Q: What are the starting sequences, and how does the binder sit?

A: The target is the alanine and arginine-rich domain-containing protein of placental mammals: GGGESVAGPEEAPAASPLLEDLRRRLASAFQRAAPRGVSRRSREEEAAETAQEEQSRARVESALAGLRAELLEMHFQNCQLARTLLDLNMKMQQLKKYELEIASELQSSEDNVVNME

The starting design is a three-helix minibinder of 68 residues: MSKKEIMELLALLMINNIFIVNSEEEVEKLEKKMDKLVKLIAEIDEELGEDIYEIFKDFLDYLRKKLN

In silico complex, binder last:
Amino acid sequence: GGGESVAGPEEAPAASPLLEDLRRRLASAFQRAAPRGVSRRSREEEAAETAQEEQSRARVESALAGLRAELLEMHFQNCQLARTLLDLNMKMQQLKKYELEIASELQSSEDNVVNME
Amino acid sequence: MSKKEIMELLALLMINNIFIVNSEEEVEKLEKKMDKLVKLIAEIDEELGEDIYEIFKDFLDYLRKKLN
């Protein structure tokens, strides 16, 4: 057996290199945003909050609620697709088990494999 | 909702739409939703909104190229 497929990657079809780059850029953007960038001196000075700071906080809270609503709506639409993919994945796992059993038996007996093509 | 959760949902959004988007009409629908998301993100963190806008723009270009 061994000593086959010297060329070619044996891995499953990988995601696009562009997609991986976009994911990395997304993670990097959130990492840069994570440090203290929310307020200028977020400490005990909250007791003297100005009207501008109250308005800004209200806008942020409204934006967060809107973002949550949009992401949940998009997630809901994807849930129907995800249910279909999970069902297909379970069926693929069952077929892989049968395929391995059949391949083992075919290796033992040889012959008549030609008609499977 | 934490920033990590938002990031994960955005990444999932991009991955899932590779499988969902199948026409220019669907790219246009996604573009409108992404523009709305960028505006909301920019209200939370302006620099993050700019970064996400660039990422989404490149992603939409990728989807349009796949349709050809």
């Amino acid at each position: 057996g061994g000593g086959e497929s010297v060329a070619g990657p044996e891995e499953a079809p990988a995601a696009s290199p562009l997609l991986e780059d976009l994911r990395r850029r997304l993670a990097s953007a959130f990492q840069r945003a994570a440090p203290r960038g929310v307020s200028r001196r977020s400490r005990e000075e909250e007791a003297a909050e100005t009207a501008q700071e109250e308005q800004s906080r209200a806008r942020v809270e409204s934006a967060l609620a809107g973002l949550r609503a949009e992401l949940l709506e998009m997630h809901f639409q994807n849930c129907q697709l995800a249910r279909t993919l999970l069902d297909l994945n379970m069926k693929m796992q069952q077929l892989k088990k049968y395929e391995l059993e059949i391949a083992s038996e075919l290796q033992s007996s040889e012959d008549n494999v030609v008609n499977m093509e | 909702m934490s920033k990590k959760e938002i990031m994960e949902l955005l990444a999932l959004l991009m991955i899932n739409n590779i499988f969902i988007v199948n026409s220019e009409e669907e790219v246009e629908k996604l573009e409108k939703k992404m523009d709305k998301l960028v505006k909301l993100i920019a209200e939370i963190d302006e620099e993050l909104g700019e970064d996400i806008y660039e990422i989404f723009k490149d992603f939409l270009d990728y989807l349009r190229k796949k349709l050809n």

All structures and binding effects here, however plausible, are computed rather than measured. The binder lies against two helical stretches of the target. Its first helix reaches both, including Leu26, Phe30, Leu67 and Leu71. Its second follows the target from Ala63 to Gln77, and its third from Leu18 to Ala33. The interface is mostly hydrophobic, with salt bridges from binder Lys36 to target Glu70 and from binder Asp58 to target Arg25.

Q: Is the first step, M7Y+D45M+L48F, favourable for binding?

A: No, it is predicted to be unfavourable, so the starting design remains the reference, the best so far. Binder Met7 and Leu48 originally flank target Phe30, while loop residue Asp45 grazes target Ala33. The variant has no reliable placement. Larger rings may crowd this patch, but no single substitution can be blamed.

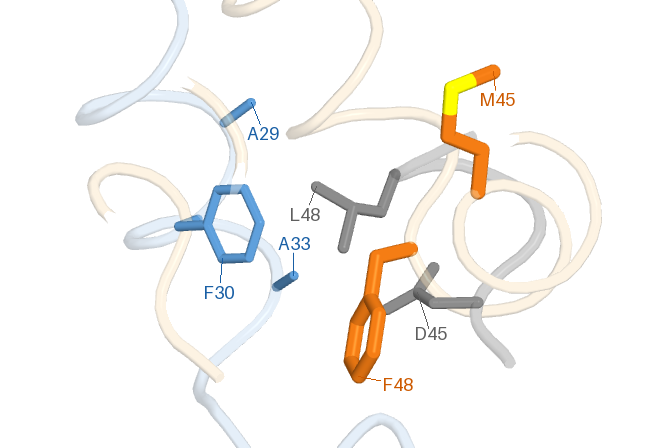
L48F and D45M near target Ala29, Phe30 and Ala33, overlaid on the earlier pose, with old side chains gray, new ones orange and target residues blue. Throughout, dashed lines are the polar contacts of just the one model drawn; only those that persist from model to model count as bonds in the text.

Q: Where does I41L belong: stronger binder, weaker binder or no change?

A: Stronger, by prediction, and it becomes the reference. Both side chains, on the binder's second helix, rest against target Leu67, and binder Asp45 now settles against target Ala33. Leucine branches farther from the backbone, which may suit the helix and its packing better.

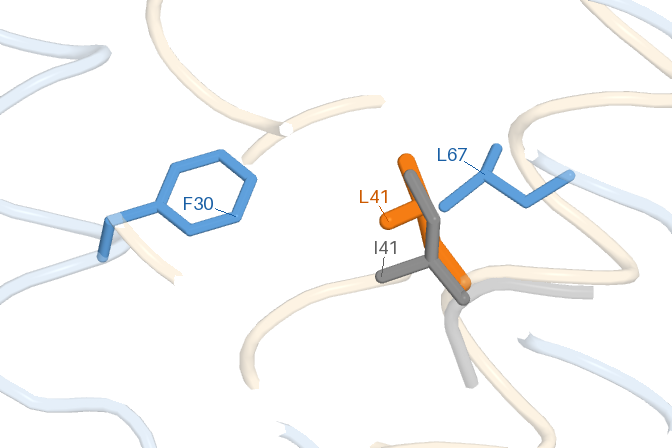
I41L with target Phe30 and Leu67.

Q: Could K33R+L41I cost the binder some grip?

A: Yes, the modelled grip loosens, and the reference stays. Binder Arg33 keeps lysine's contacts with target Met74 and Gln77 and adds salt bridges to target Glu70 and Glu73. However, L41I undoes the previous gain, and binder Asp45 loses its packing. That reversal plausibly outweighs anything arginine offers.

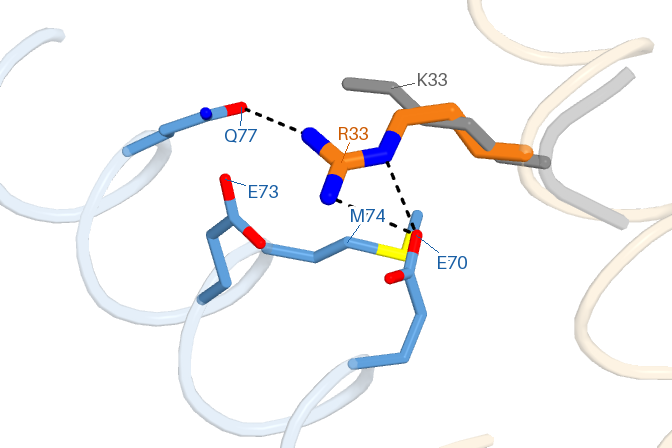
K33R with target Glu70, Glu73, Met74 and Gln77.

Q: What is I6V likely to do to binding?

A: Diminish it, the prediction says, so it is dropped. Valine on the binder's first helix still touches target Phe30 and Leu67, but being a carbon smaller, it probably fills the space between them less well. Binder Ile20 and Glu43 also lose packing.

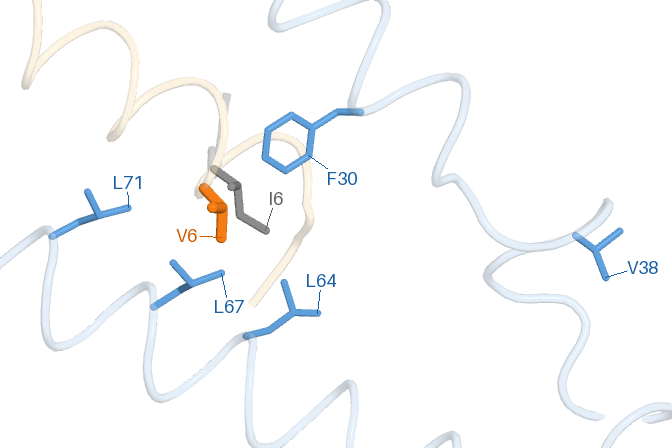
I6V with target Phe30, Leu64, Leu67 and Leu71.

Q: Does A11D+K33R make a better binder?

A: Yes, as computed, and both substitutions enter the reference. Binder Ala11 only brushes target Leu26, whereas Asp11 rests against it and forms a salt bridge with target Arg23. Binder Arg33 again pairs with target Glu70 and Glu73, now with Leu41 retained. Both complement the target's local charges, though their shares cannot be separated.

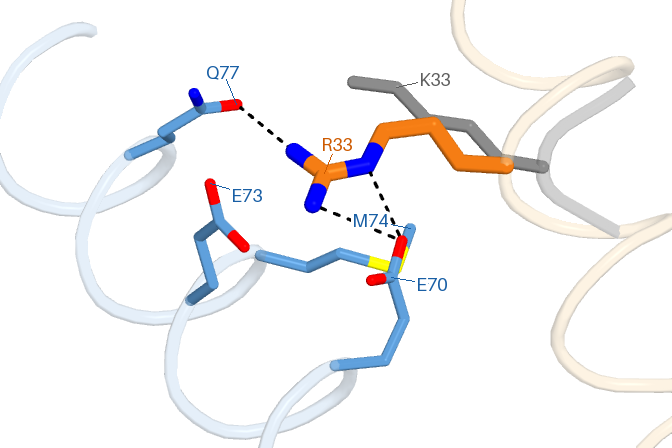
K33R with target Glu70, Glu73, Met74 and Gln77.

Q: Would you call K3V+D45W+I55D favourable?

A: No, it is predicted to be highly unfavourable and is discarded. No trustworthy pose emerges. Valine cannot make binder Lys3's side-chain hydrogen bond to the backbone of target Ala33, and tryptophan adds bulk nearby. Aspartate puts a charge where binder Ile55 meets target Leu22, Arg25 and Leu26. Any of these could contribute.

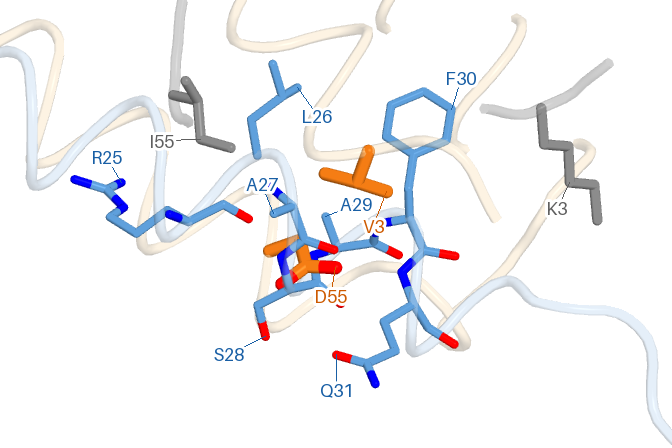
I55D and K3V overlaid on the earlier pose, near target Arg25, Leu26, Ala29 and Phe30.

Q: Which bin takes I6L+M7F+F19Y: stronger, weaker or no change?

A: Essentially no predicted change, so the reference stands. Binder Leu6 and Phe7 keep their predecessors' partners around target Phe30, and binder residue 19 makes no lasting contact in either form. Packing gained at target Arg23 may offset losses elsewhere.

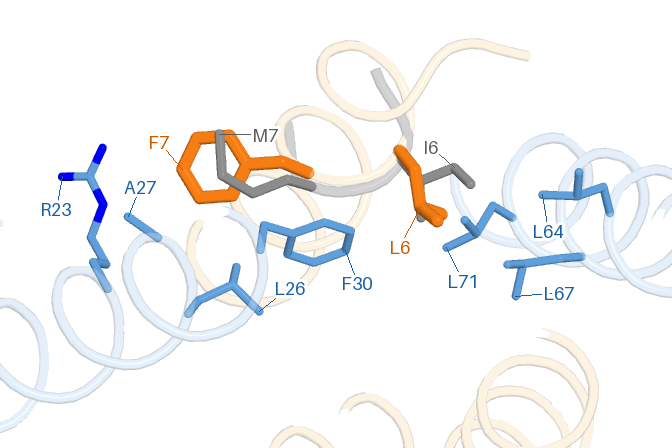
M7F and I6L with target Leu26, Ala27, Phe30 and Leu67.

Q: Might L10I+I15L+L37E loosen the grip?

A: Yes, the predicted grip loosens sharply, with no dependable pose, and none is kept. Binder Leu10 normally lies against target Leu26 and Phe30, and binder Ile15 skims target Arg23. L37E is the likeliest suspect, though untested alone: it puts a negative charge among target Leu67, Leu71 and Met74, beside acidic Glu70.

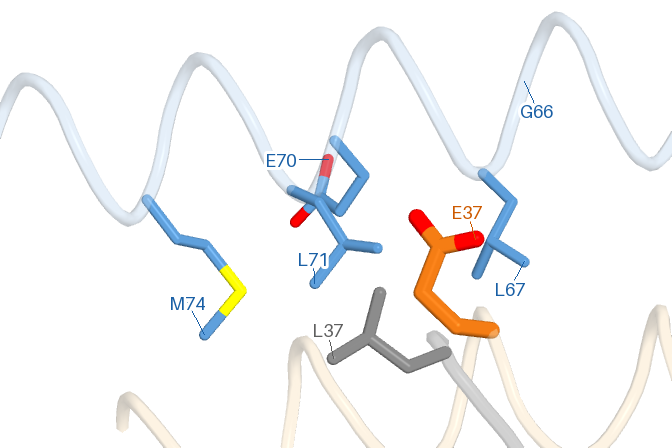
L37E overlaid on the earlier pose, with target Leu67, Glu70, Leu71 and Met74.

Q: What would M7F alone do to binding?

A: Likely nothing, according to the prediction, and the reference is unchanged. The ring covers target Leu26, Ala27 and Phe30, just as methionine does. Binder Met14 and Ile15 gain packing on target Arg23, while binder Lys3 and Asp11 lose some. This site apparently accepts either hydrophobic shape.

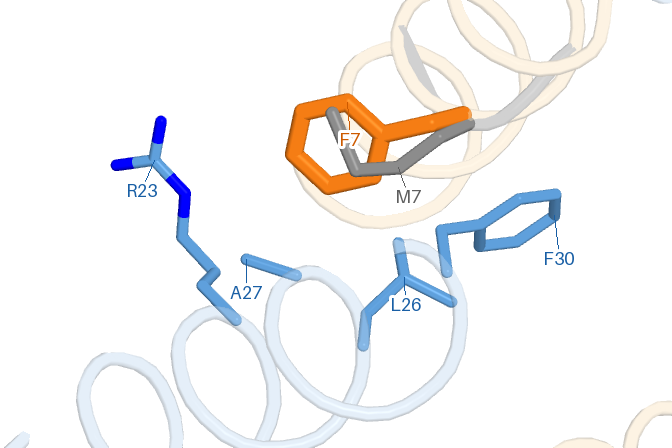
M7F with target Arg23, Leu26, Ala27 and Phe30.

Q: Is the binder better with E43K+L48Q+I55L?

A: No, it is predicted to be far worse and is set aside. The model cannot place it confidently. Lys43 brings a positive charge near target Arg59, Gln48 makes the binder's contact with target Ala29, Phe30 and Ala33 polar, and Leu55 reshapes another hydrophobic contact. Their effects are entangled.

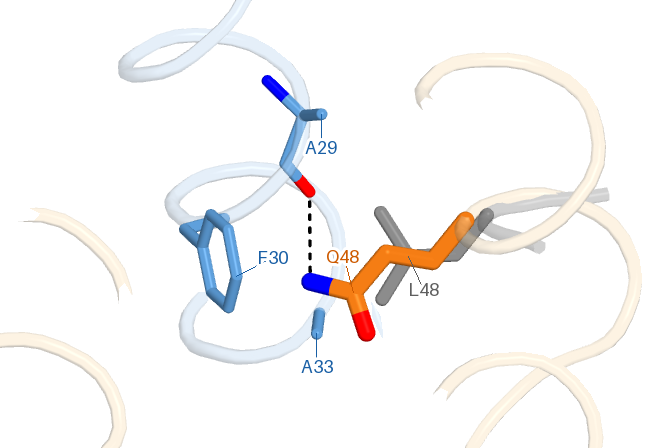
L48Q with target Ala29, Phe30 and Ala33.

Q: Does K3L favour binding?

A: No, it is computed to be unfavourable, so Lys3 stays. Leucine still touches target Phe30 but loses the hydrogen bond to the backbone of target Ala33. The pose shifts, pulling binder Ile6 off target Leu67 and binder Met7 off target Phe30. Lysine's polar tip may help position the first helix.

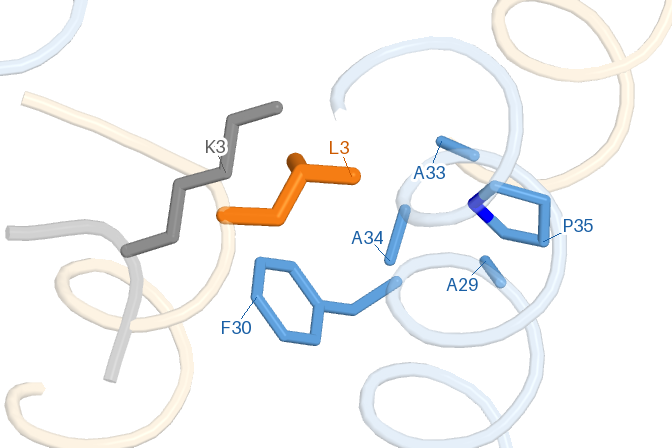
K3L with target Ala29, Phe30 and Ala33.

Q: How would you sort M7F+F59L: stronger, weaker or no change?

A: Weaker, in the model, and the reference holds. Binder Phe7 keeps the usual partners, and Leu59 on the third helix still touches target Leu22. Since M7F alone is neutral, F59L is the probable cause, perhaps because leucine fills less space than the ring.

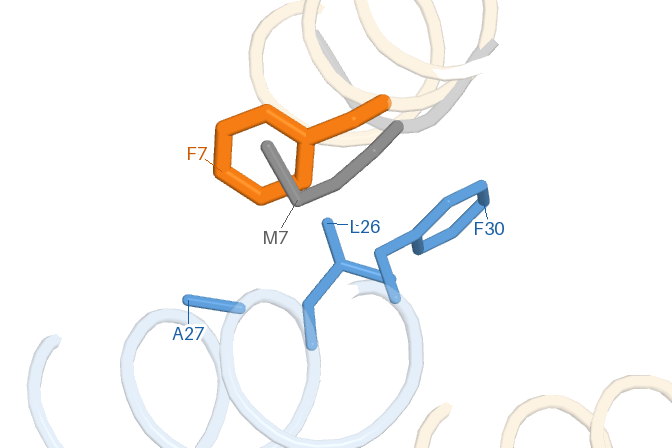
M7F with target Leu26, Ala27 and Phe30.

Q: Could R33H weaken the hold?

A: Yes, the predicted hold weakens greatly, so arginine stays. Binder His33 touches target Leu67 and Glu70 in a shifted pose, without the salt bridges to Glu70 and Glu73 or the hydrogen bond to Gln77. Shorter and mostly uncharged, histidine seems unable to serve this acidic patch.

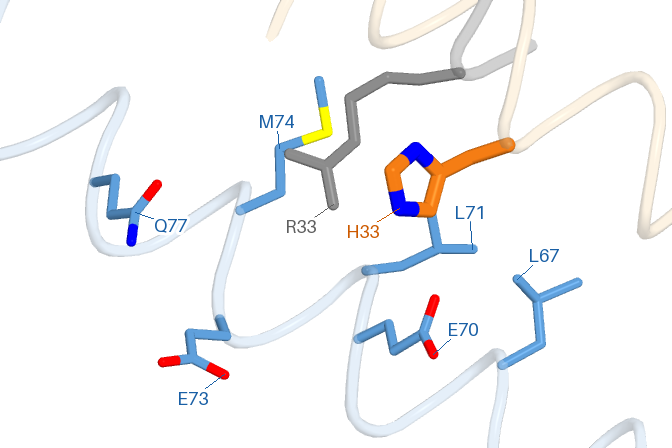
R33H with target Leu67, Glu70, Glu73 and Gln77.

Q: What is the likely effect of L12F?

A: A large drop in predicted binding, and it is not kept. Binder Leu12 lies against target His75, but Phe12 meets target Arg68 and Leu71 instead. The binder moves, and its Ile6 and Met7 lose hydrophobic contacts. The bulkier ring may not fit the earlier arrangement.

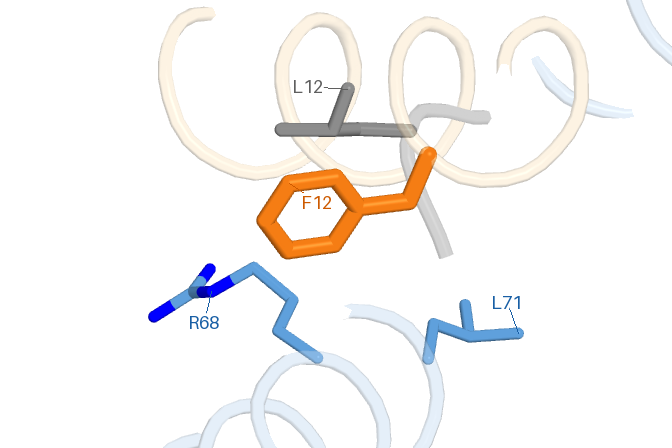
L12F with target Arg68 and Leu71, the old binder overlaid on the new pose.

Q: Does D11E+R33K improve the binder?

A: No, it is modelled as much worse, leaving the reference in place. Binder Glu11 loses the salt bridge to target Arg23, and binder Lys33 touches target Leu67 and Glu70 without arginine's salt bridges. The pose shifts too. Both charges are preserved, so length and geometry appear to matter, though neither substitution is isolated.

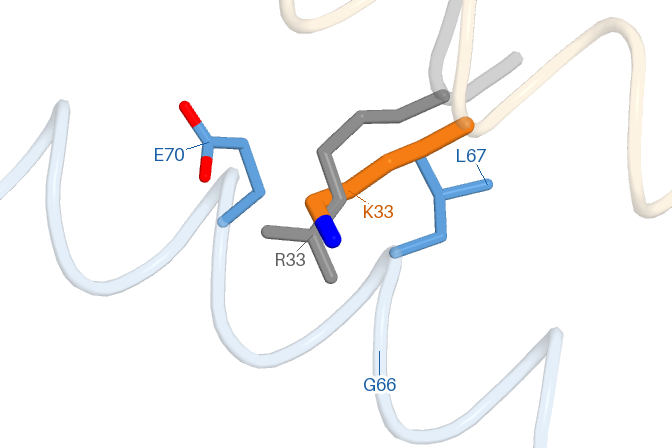
R33K with target Gly66, Leu67 and Glu70, the old binder overlaid on the new pose.

Q: Is N22Q+L48H+I55L a favourable change?

A: No, the prediction is strongly unfavourable, with no credible pose, and it is dropped. Binder Asn22 is a loop residue without a stable target contact, so suspicion falls on the other two. Histidine brings polarity beside target Phe30, although I55L accompanies both L48H and the earlier L48Q and could also be responsible.

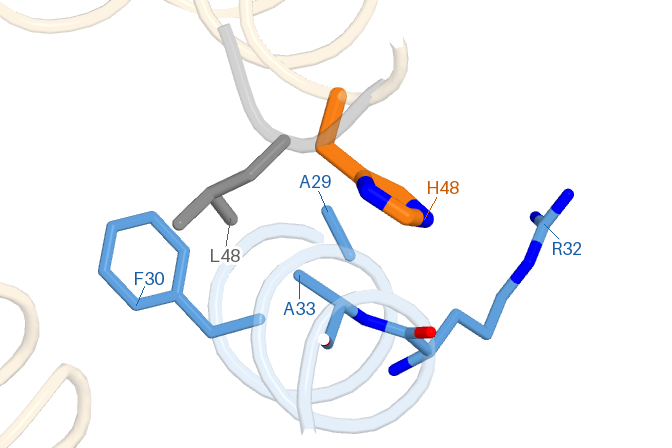
L48H with target Ala29, Phe30, Arg32 and Ala33.

Q: Stronger, weaker or no change for M7F+E26Q+L40A?

A: Stronger, as predicted, and this becomes the reference. Binder Phe7 keeps methionine's partners. Binder Glu26 has no steady contact, but neutral Gln26 rests on target Met74 and hydrogen-bonds to target Gln77 and Asn78. The pose shifts, with binder Ala40 meeting target Arg59 and Val60 where Leu40 meets Gly66 and Leu67. The smaller side chain may permit this seating and the new bonds stabilise it, but the gain belongs to the combination.

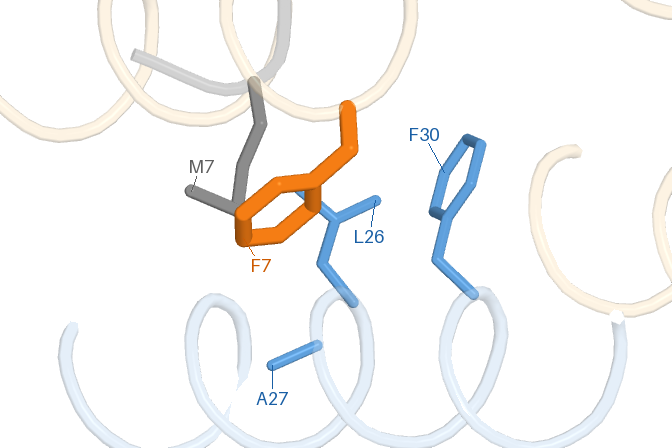
M7F with target Leu26, Ala27 and Phe30.

Q: Could I6L+L12E+I15E cost some grip?

A: Yes, the computed grip loosens, and the reference stays. Binder Leu6 still meets target Phe30 and Leu64, and binder residue 12 has no steady partner before or after. Binder Glu15 adds a salt bridge to target Arg23, but binder Leu9 loses target Leu67 and Leu71, and binder Met14 loses target Leu19. That lost packing may outweigh the charge pair.

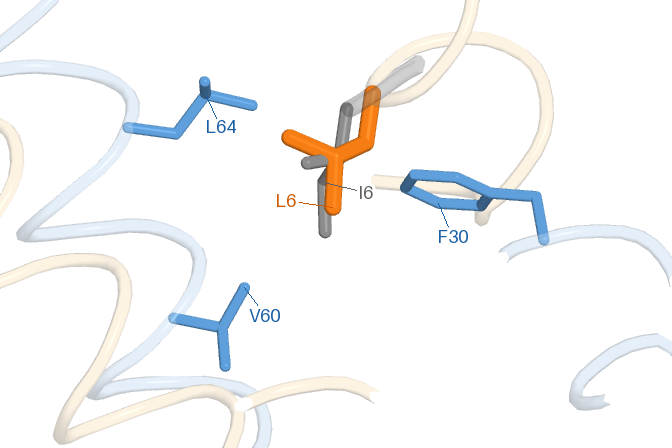
I6L with target Phe30, Val60 and Leu64.

Q: Which design is best overall?

A: The one carrying M7F+A11D+E26Q+K33R+L40A+I41L, predicted to bind far better than the start, with a confidently modelled interface: MSKKEIFELLDLLMINNIFIVNSEEQVEKLEKRMDKLVKALAEIDEELGEDIYEIFKDFLDYLRKKLN

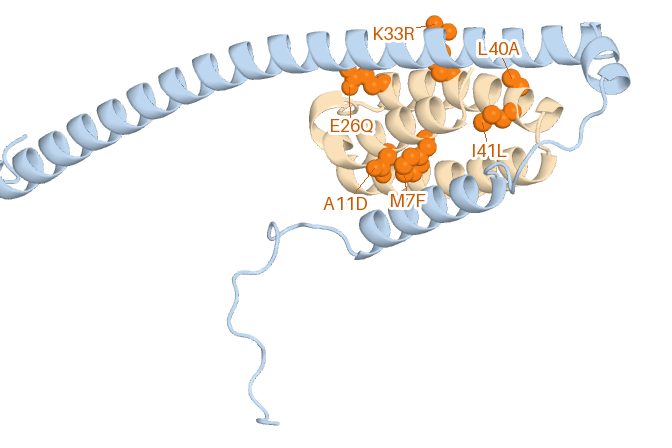
The final complex, with the target pale blue, the binder pale orange and side chains that differ from the start as orange spheres.

Q: What does this target want from a binder?

A: The predictions favour a hydrophobic centre. Binder Ile6, Phe7 or Met7, Leu10, Leu48 and Ile52 surround target Phe30. Binder Leu9, Leu13, Leu37 and Leu41 cover the target's other helical stretch, and binder Phe59 covers target Leu19 and Leu22.

Around that centre, they favour well-fitted polar partners: binder Lys3 for the target's Ala33 backbone, Asp11 for target Arg23, and Arg33 for target Glu70. Gln26, facing target Gln77 and Asn78, is favoured in combination with a small Ala40.

They argue against shrinking binder residue 6 or 59, leucine at 3, phenylalanine at 12 and histidine at 33. Less certainly, since those substitutions come in groups, they discourage polar or charged side chains at 37, 48 and 55. An added salt bridge does not guarantee better predicted binding when packing is lost alongside it.